User: The target is a DUF1090 domain-containing protein from Pseudomonas.

Target sequence: MGGYANAQQGDTCEEQRAAIMNKIEHASAEGNTHKQSGLETALSYVNRYCSDRVSDKHEDRISRAESEVELRSNQLDAAIETDSPVLIKKYHAKLELALRKLEIAHGSTGQ

Starting nanobody, numbered sequentially along its chain: QVQLQESGGGLVQPGGSLRLSCAASGTLKGSTVMGWYRQAPGKERELVASIIGWIPTTYAESVEGRFTISRDNVKNTLYLQMNSLKPEDTAMYYCRDVRSASWGQGTQVTVSS

Computed backbone of the complex, before any changes:
């Protein structure tokens, strides 16, 4: 995928992934299944390369988990403000899950 | 930032009960995750129970069925009801917003014959 994606050395993993995903969206909209398949393969290599960097993966997981906790906290508080029992139950469960994901992302004792 | 004050500790016989309180100086959001922790002499601090809003989420296996965490949003107070106390429950108990980095002074619970 040499010329397809901006997946050159020096780009951040997020930049490389975003570039390839944008091209996949265009290929899909054009119905070009061969180009789409090639781009999906390139994306898998970028995801694999970036996932193998342990310290980078660790920080990325923590950041994503923290963002999810913030989102679910805001959703639960909004549900409480509107006094919606159905939404309170829903976002309470989602916040609980997000907090467990954050705990795992910190790499505490592995459990 | 909300300030938290633990209270309700004391000396109690095995099999007895205590109710710990954690008073907040300001309003706790419903989404705030609160926890009770304990640290026995010579041991590491451990999570005892946690709660999101007013729904308990976690209990340590060693206290399950004996301890109950609860929260009164009107009084801005977190509670730990401790029943069937054992000598191994002896520890300094702390309440905390689980995402906070800071710890209070705690309240001592001593279970002794």
């Amino acid at each position: 995928m040499g010329g397809y994606a901006n997946a050159q050395q020096g780009d951040t993993c997020e930049e490389q992934r975003a570039a390839i995903m944008n091209k996949i969206e265009h290929a899909s909209a054009e119905g070009n299944t061969h180009k789409q398949s090639g781009l999906e393969t390139a994306l898998s290599y970028v995801n694999r390369y970036c996932s193998d960097r342990v310290s980078d993966k660790h920080e990325d997981r923590i950041s994503r988990a923290e963002s999810e906790v913030e989102l679910r906290s805001n959703q639960l508080d909004a549900a409480i403000e509107t006094d919606s029992p159905v939404l309170i139950k829903k976002y309470h469960a989602k916040l609980e899950l997000a907090l467990r994901k954050l705990e795992i992302a910190h790499g505490s004792t592995g459990q | 930032q909300v300030q938290l004050q633990e209270s309700g500790g004391g000396l109690v016989q095995p099999g007895g009960s205590l109710r710990l309180s954690c008073a907040a100086s300001g309003t706790l959001k419903g989404s705030t995750v609160m926890g009770w922790y304990r640290q026995a002499p010579g041991k590491e601090r451990e999570l005892v129970a946690s709660i999101i809003g007013w729904i308990p989420t976690t209990y340590a296996e060693s206290v399950e069925g004996r301890f109950t965490i609860s929260r009164d949003n009107v009084k801005n107070t977190l509670y730990l009801q401790m029943n069937s106390l054992k000598p191994e429950d002896t520890a300094m108990y702390y309440c905390r917003d689980v995402r906070s980095a800071s710890w209070g002074q705690g309240t001592q619970v001593t279970v002794s014959s």

Model: Every structure and every effect on binding described here is computed, not measured.

User: What does changing the binder's serine 31 to aspartate, in CDR1, do?

Model: It gives a predicted loss. Neither the starting nanobody nor the variant has a reliable placement on the target, so contacts cannot explain it. The starting sequence remains the working design.

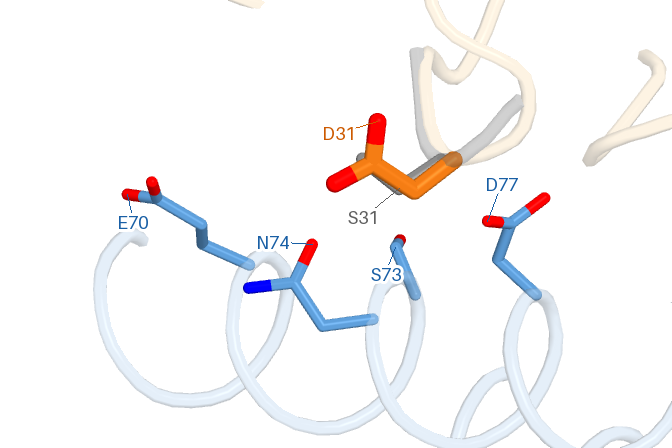
Serine 31 to aspartate near target Glu70, Ser73, Asn74 and Asp77, with the old binder overlaid on the new pose, the old side chain gray, the new one orange and target residues blue. In every panel, a dashed line is a polar contact in that particular model; the description keeps to bonds found in a majority of the models.

User: And arginine 99 to isoleucine, in CDR3?

Model: Computed binding goes down, so Arg99 stays. A long, positive side chain becomes a branched hydrophobic one, but its partners are uncertain both before and after.

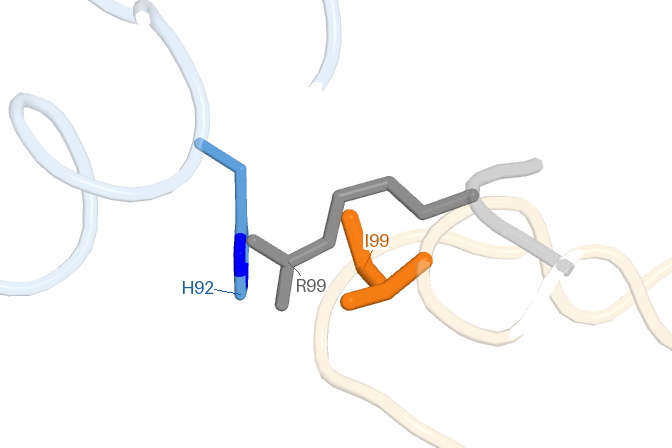
Arginine 99 to isoleucine near target His92, with the old binder overlaid on the new pose.

User: What about combining isoleucine 55 to valine, threonine 57 to valine and arginine 99 to glutamine?

Model: Predicted affinity decreases, and none is kept. CDR2 loses a little bulk and a hydroxyl, while CDR3 loses a charge. The docking remains unresolved, and no single replacement can be blamed.

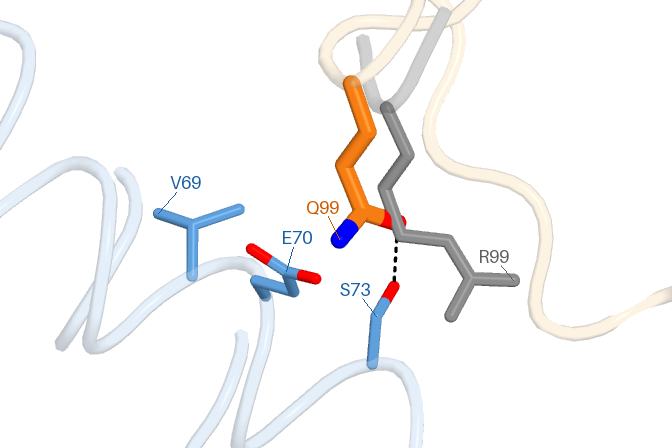
Arginine 99 to glutamine near target Val69, Glu70 and Ser73, with the old binder overlaid on the new pose.

User: How does arginine 99 to proline fare?

Model: It is predicted to be damaging and is dropped. Proline removes the charge and restricts the CDR3 backbone, though there is no dependable complex to show whether either matters.

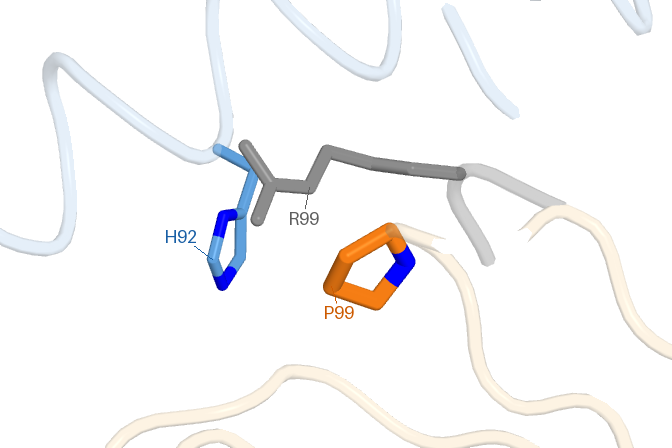
Arginine 99 to proline near target His92, with the old binder overlaid on the new pose.

User: And arginine 99 to phenylalanine?

Model: This is also a predicted loss, again without trustworthy contacts. Branched, cyclic and aromatic side chains all fall short here, which suggests that arginine's charge or polar tip is useful. The working design is unchanged.

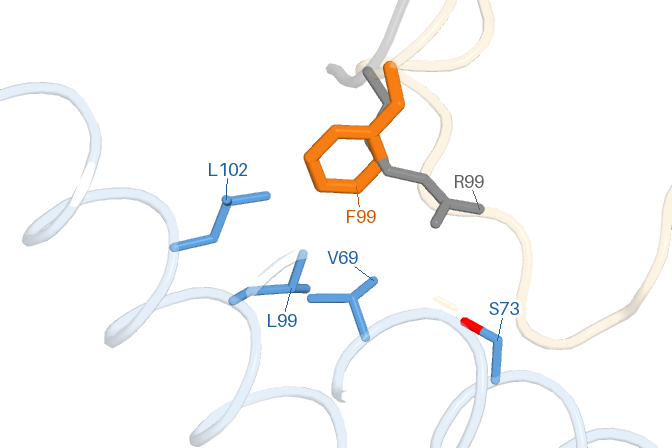
Arginine 99 to phenylalanine, with target Val69, Ser73, Leu99 and Leu102.

User: What happens with serine 50 to glycine, in CDR2?

Model: Predicted affinity increases, and Gly50 enters the working design. The nanobody, previously hard to place, now takes a defined position against the target's helices. Gly50 itself only grazes target Leu99, so the benefit may come from making room or freeing the backbone.

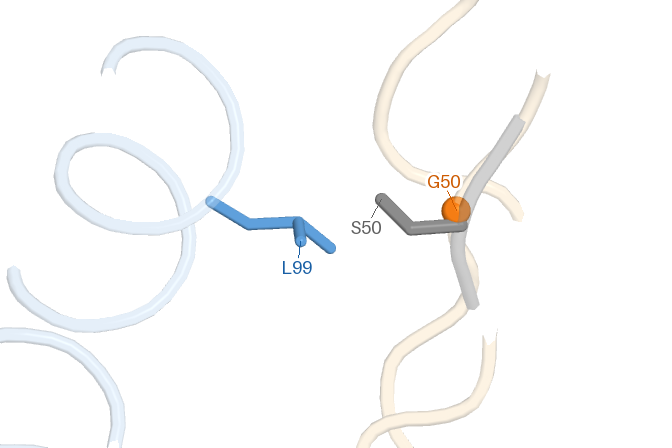
Serine 50 to glycine near target Leu99, with the old binder overlaid on the new pose.

User: What about glycine 30 to isoleucine, in CDR1?

Model: Computed binding goes up. Glycine has no lasting contact with the target, whereas isoleucine rests against target Ile80. Burying these hydrophobic side chains against each other plausibly accounts for the gain, and Ile30 is carried forward alongside Gly50.

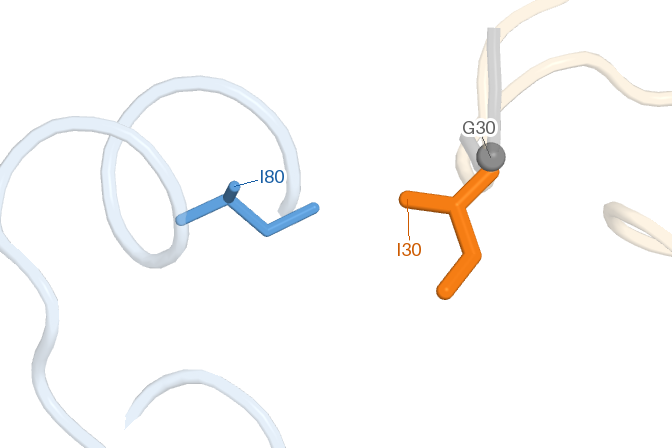
Glycine 30 to isoleucine, with target Ile80.

User: In the same loop, what does valine 33 to alanine do?

Model: It brings a large predicted loss. Val33 nestles among target Val69, Leu95 and Leu99, and with alanine the binder no longer docks reliably. A lone methyl group is probably too small to fill this hydrophobic patch. Val33 stays.

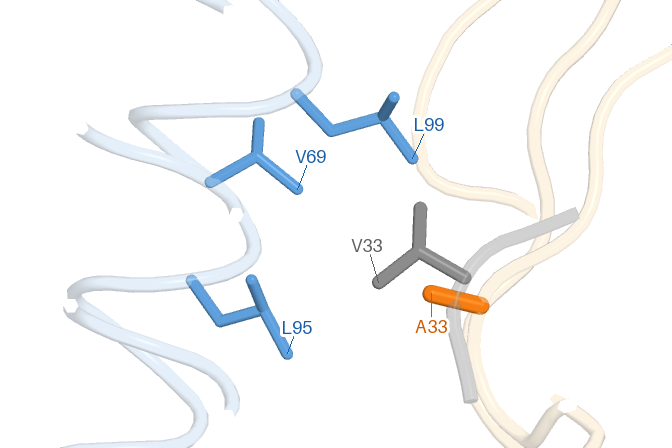
Valine 33 to alanine, overlaid on the earlier pose, with target Val69, Leu95 and Leu99.

User: How does arginine 99 to isoleucine behave in the present working design?

Model: Predicted affinity decreases sharply, and the replacement is discarded. Arg99 lies against target Glu70, while the variant has no clear placement. An acidic neighbor should suit arginine better than a hydrocarbon, which is consistent with the earlier losses at this position.

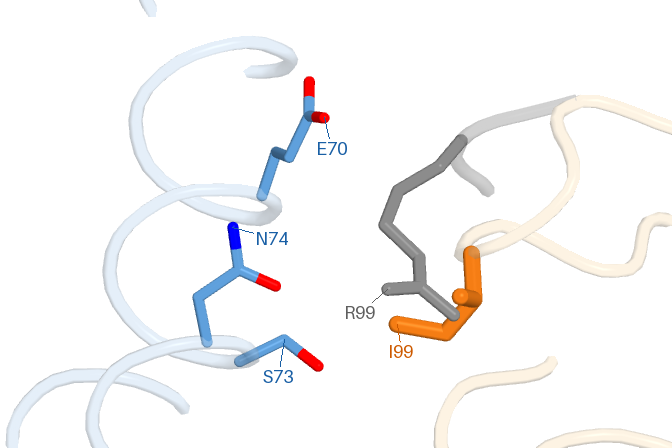
Arginine 99 to isoleucine, overlaid on the earlier pose, with target Glu70, Ser73 and Asn74.

User: And isoleucine 55 to leucine, in CDR2?

Model: It is predicted to be severely damaging, so Ile55 remains. Isoleucine only brushes target His92, yet moving its branch point leaves the whole complex uncertain. So light a contact does not explain so large an effect.

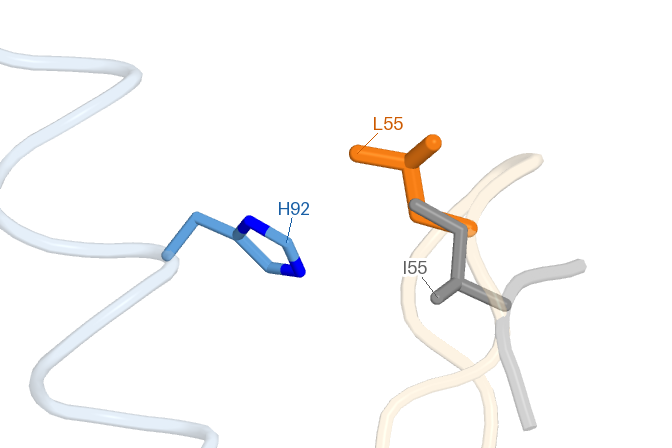
Isoleucine 55 to leucine, with target His92.

User: What about isoleucine 30 to leucine?

Model: It is predicted to be tolerated, with computed binding about level. Isoleucine's packing against target Ile80 gives way to glancing contacts with Leu76 and Ile80. This CDR1 position seems to accept either hydrophobic shape, and the working design keeps Ile30.

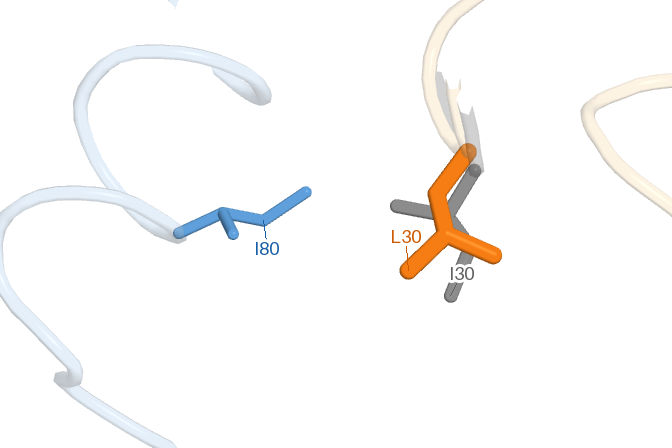
Isoleucine 30 to leucine, with target Ile80.

User: What comes of isoleucine 52 to serine, in CDR2?

Model: Computed binding goes down steeply. Ile52 fits against target His92, Leu95, Glu96 and Leu99, along one face of a helix, and the serine variant cannot be placed with confidence. A small polar group probably cannot cover those leucines, and Ile52 is retained.

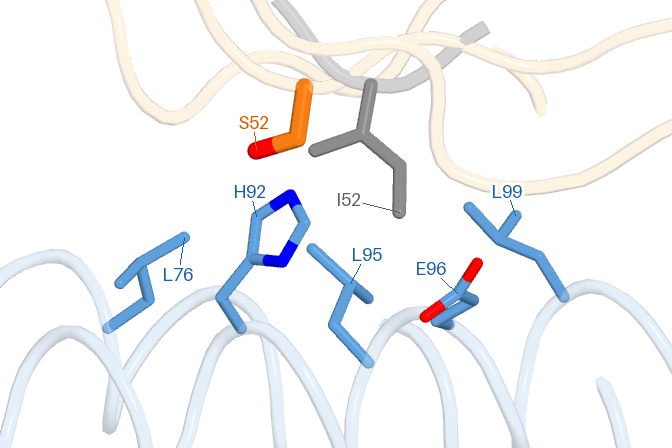
Isoleucine 52 to serine, with target Leu76, His92, Leu95, Glu96 and Leu99.

User: And serine 31 to leucine?

Model: The trial shows a large predicted loss, so Ser31 stays. Serine sits against target Leu76, hydrogen-bonds to Asp77 and has a backbone hydrogen bond with Ser73. With leucine, the docking becomes uncertain. Leucine's shape may fit poorly here, or it may fail to make up for the missing hydroxyl.

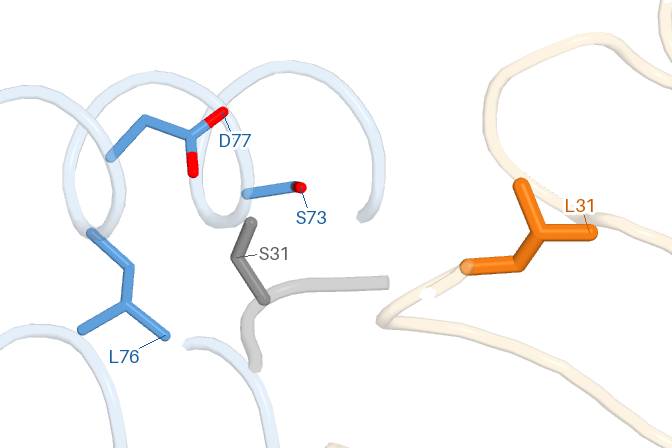
Serine 31 to leucine, overlaid on the earlier pose, with target Ser73, Leu76 and Asp77.

User: What about serine 31 to glutamine, glycine 50 to tyrosine and arginine 96 to glutamate together?

Model: Predicted affinity decreases greatly, and all are dropped. Glutamine lengthens the side chain beside target Asp77, tyrosine adds a ring near target Leu99, and glutamate reverses the CDR3 charge that forms a salt bridge with target Glu66. The variant has no settled position, and any of these could be responsible.

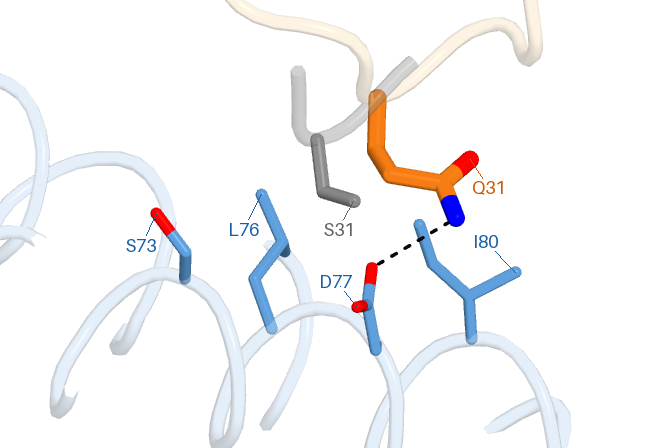
Serine 31 to glutamine, with target Ser73, Leu76, Asp77 and Ile80.

User: How does threonine 57 to leucine do?

Model: It is predicted to be highly damaging. In CDR2, Thr57 leans on target Glu96 and Leu99 and has a backbone hydrogen bond with Arg100, while leucine yields no reliable complex. Threonine's compact shape may suit this close approach, and it stays.

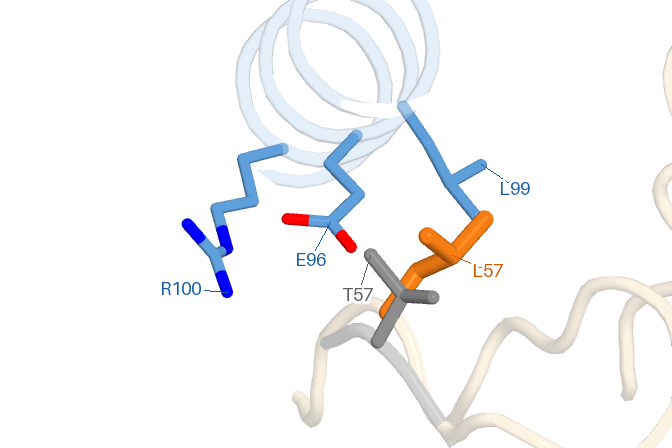
Threonine 57 to leucine, overlaid on the earlier pose, with target Glu96, Leu99 and Arg100.

User: And arginine 96 to histidine?

Model: A large predicted loss follows, and Arg96 is kept. Arginine pairs with target Glu66, whereas the histidine variant's placement is unclear. Histidine is shorter and mostly uncharged at neutral pH, so it likely cannot sustain that salt bridge.

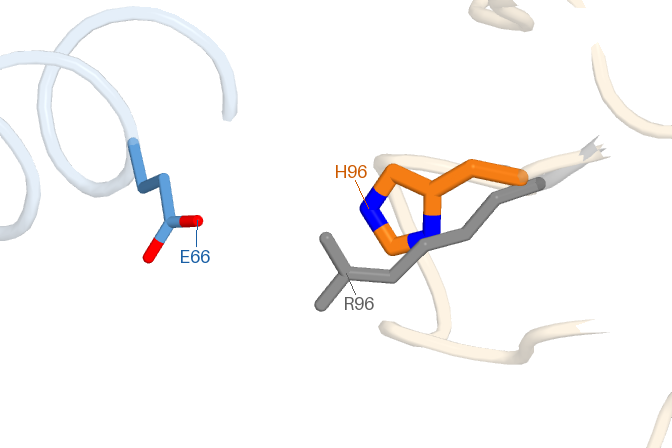
Arginine 96 to histidine, overlaid on the earlier pose, with target Glu66.

User: What happens with serine 31 to isoleucine, threonine 32 to asparagine and tryptophan 54 to aspartate together?

Model: They give a predicted gain, and all join the working design. Ile31 keeps the contact with target Leu76, and a backbone hydrogen bond with Asp77 takes the place of serine's bonds with Ser73 and Asp77. Binder positions 32, in CDR1, and 54, in CDR2, have no persistent target contact before or after.

Elsewhere, binder Ile30 now also reaches target Asp77 and Glu81, and binder Arg99 turns its contact with target Glu70 into a salt bridge. Binder Thr57 loses its backbone bond with target Arg100. No replacement can be credited alone, and the contrast with leucine at 31 could reflect either side-chain shape or the accompanying changes.

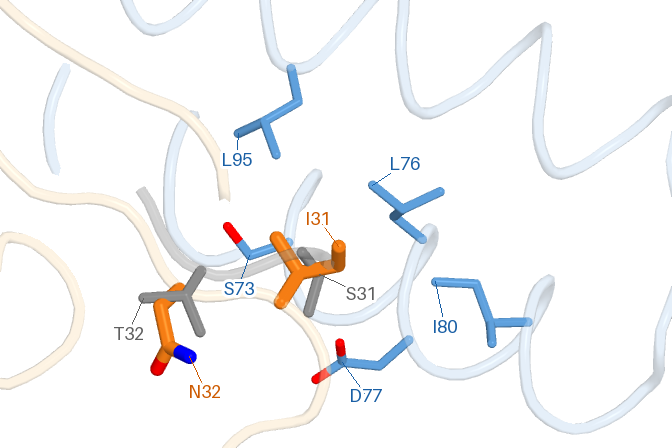
Serine 31 to isoleucine and threonine 32 to asparagine, with target Ser73, Leu76, Asp77, Ile80 and Leu95.

User: What does alanine 101 to glycine, in CDR3, do?

Model: It is predicted to be advantageous, and Gly101 is adopted. Neither residue touches the target consistently, so contacts do not explain the result. Glycine's backbone freedom might help the loop settle.

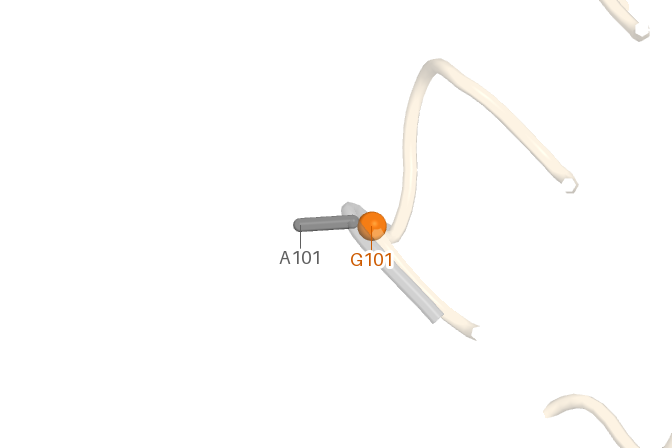
Alanine 101 to glycine, with no target residue near enough to draw.

User: And threonine 57 to glutamate?

Model: Computed binding goes down, so Thr57 stays. In the working design, threonine contacts target Glu96 and Leu99 and again shows its backbone bond with Arg100. Glutamate keeps only the Glu96 contact, bringing negative charges together where they probably repel. A new contact between binder Val98 and target Val69 does not appear to compensate.

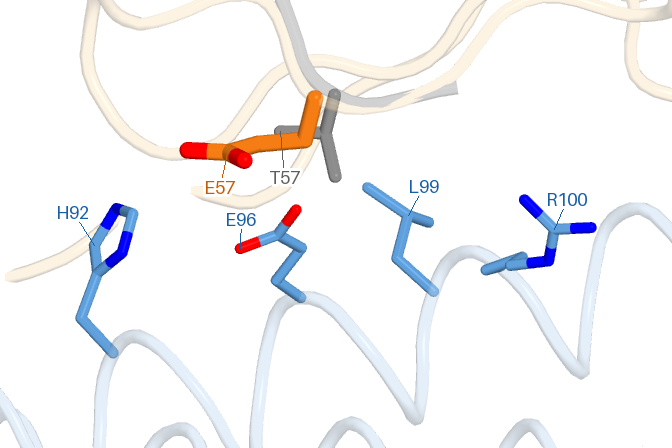
Threonine 57 to glutamate, with target His92, Glu96, Leu99 and Arg100.

User: Which design comes out best overall?

Model: It is the one combining glycine 30 to isoleucine, serine 31 to isoleucine, threonine 32 to asparagine, serine 50 to glycine, tryptophan 54 to aspartate and alanine 101 to glycine. Its predicted binding is far better than the start's, and its interface is modelled with confidence.

Final sequence: QVQLQESGGGLVQPGGSLRLSCAASGTLKIINVMGWYRQAPGKERELVAGIIGDIPTTYAESVEGRFTISRDNVKNTLYLQMNSLKPEDTAMYYCRDVRSGSWGQGTQVTVSS

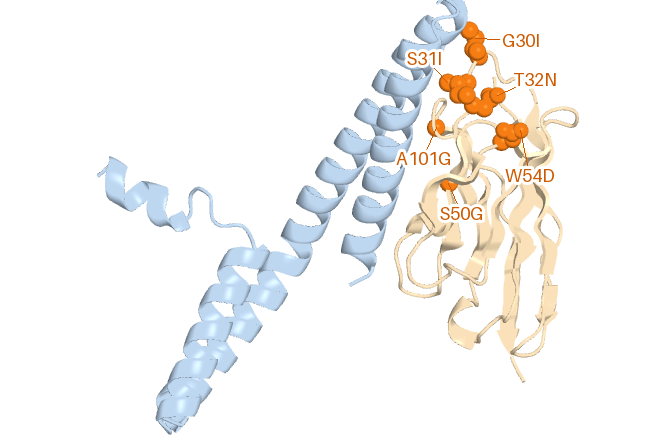
The whole final complex, with the target pale blue, the binder pale orange and side chains that differ from the start as orange spheres.

User: What does this target want from a binder?

Model: The predictions favor a hydrophobic center with positive charges beside it. Binder Val33 and Ile52 cover the patch around target Leu95 and Leu99. Isoleucine or leucine at binder position 30 meets target Ile80, and binder Ile31, supported only as part of a combination, lies against target Leu76. In CDR3, Arg96 forms a salt bridge with target Glu66, while Arg99 pairs with target Glu70 and Asp77 and hydrogen-bonds to Asn74.

The predictions also prefer compact threonine at binder position 57 and glycine at 50 and 101. Binder Thr58 and the framework's Tyr37 and Leu47 extend the interface along the target helix from Leu99 to His106, though no trial varies them.

They disfavor shrinking binder Val33, making Ile52 small and polar, giving up either arginine, or placing a negative charge beside target Glu96. Hydrophobicity alone is not enough either: leucine at binder position 31, 55 or 57 brings a large predicted loss, which suggests that side-chain shape matters too.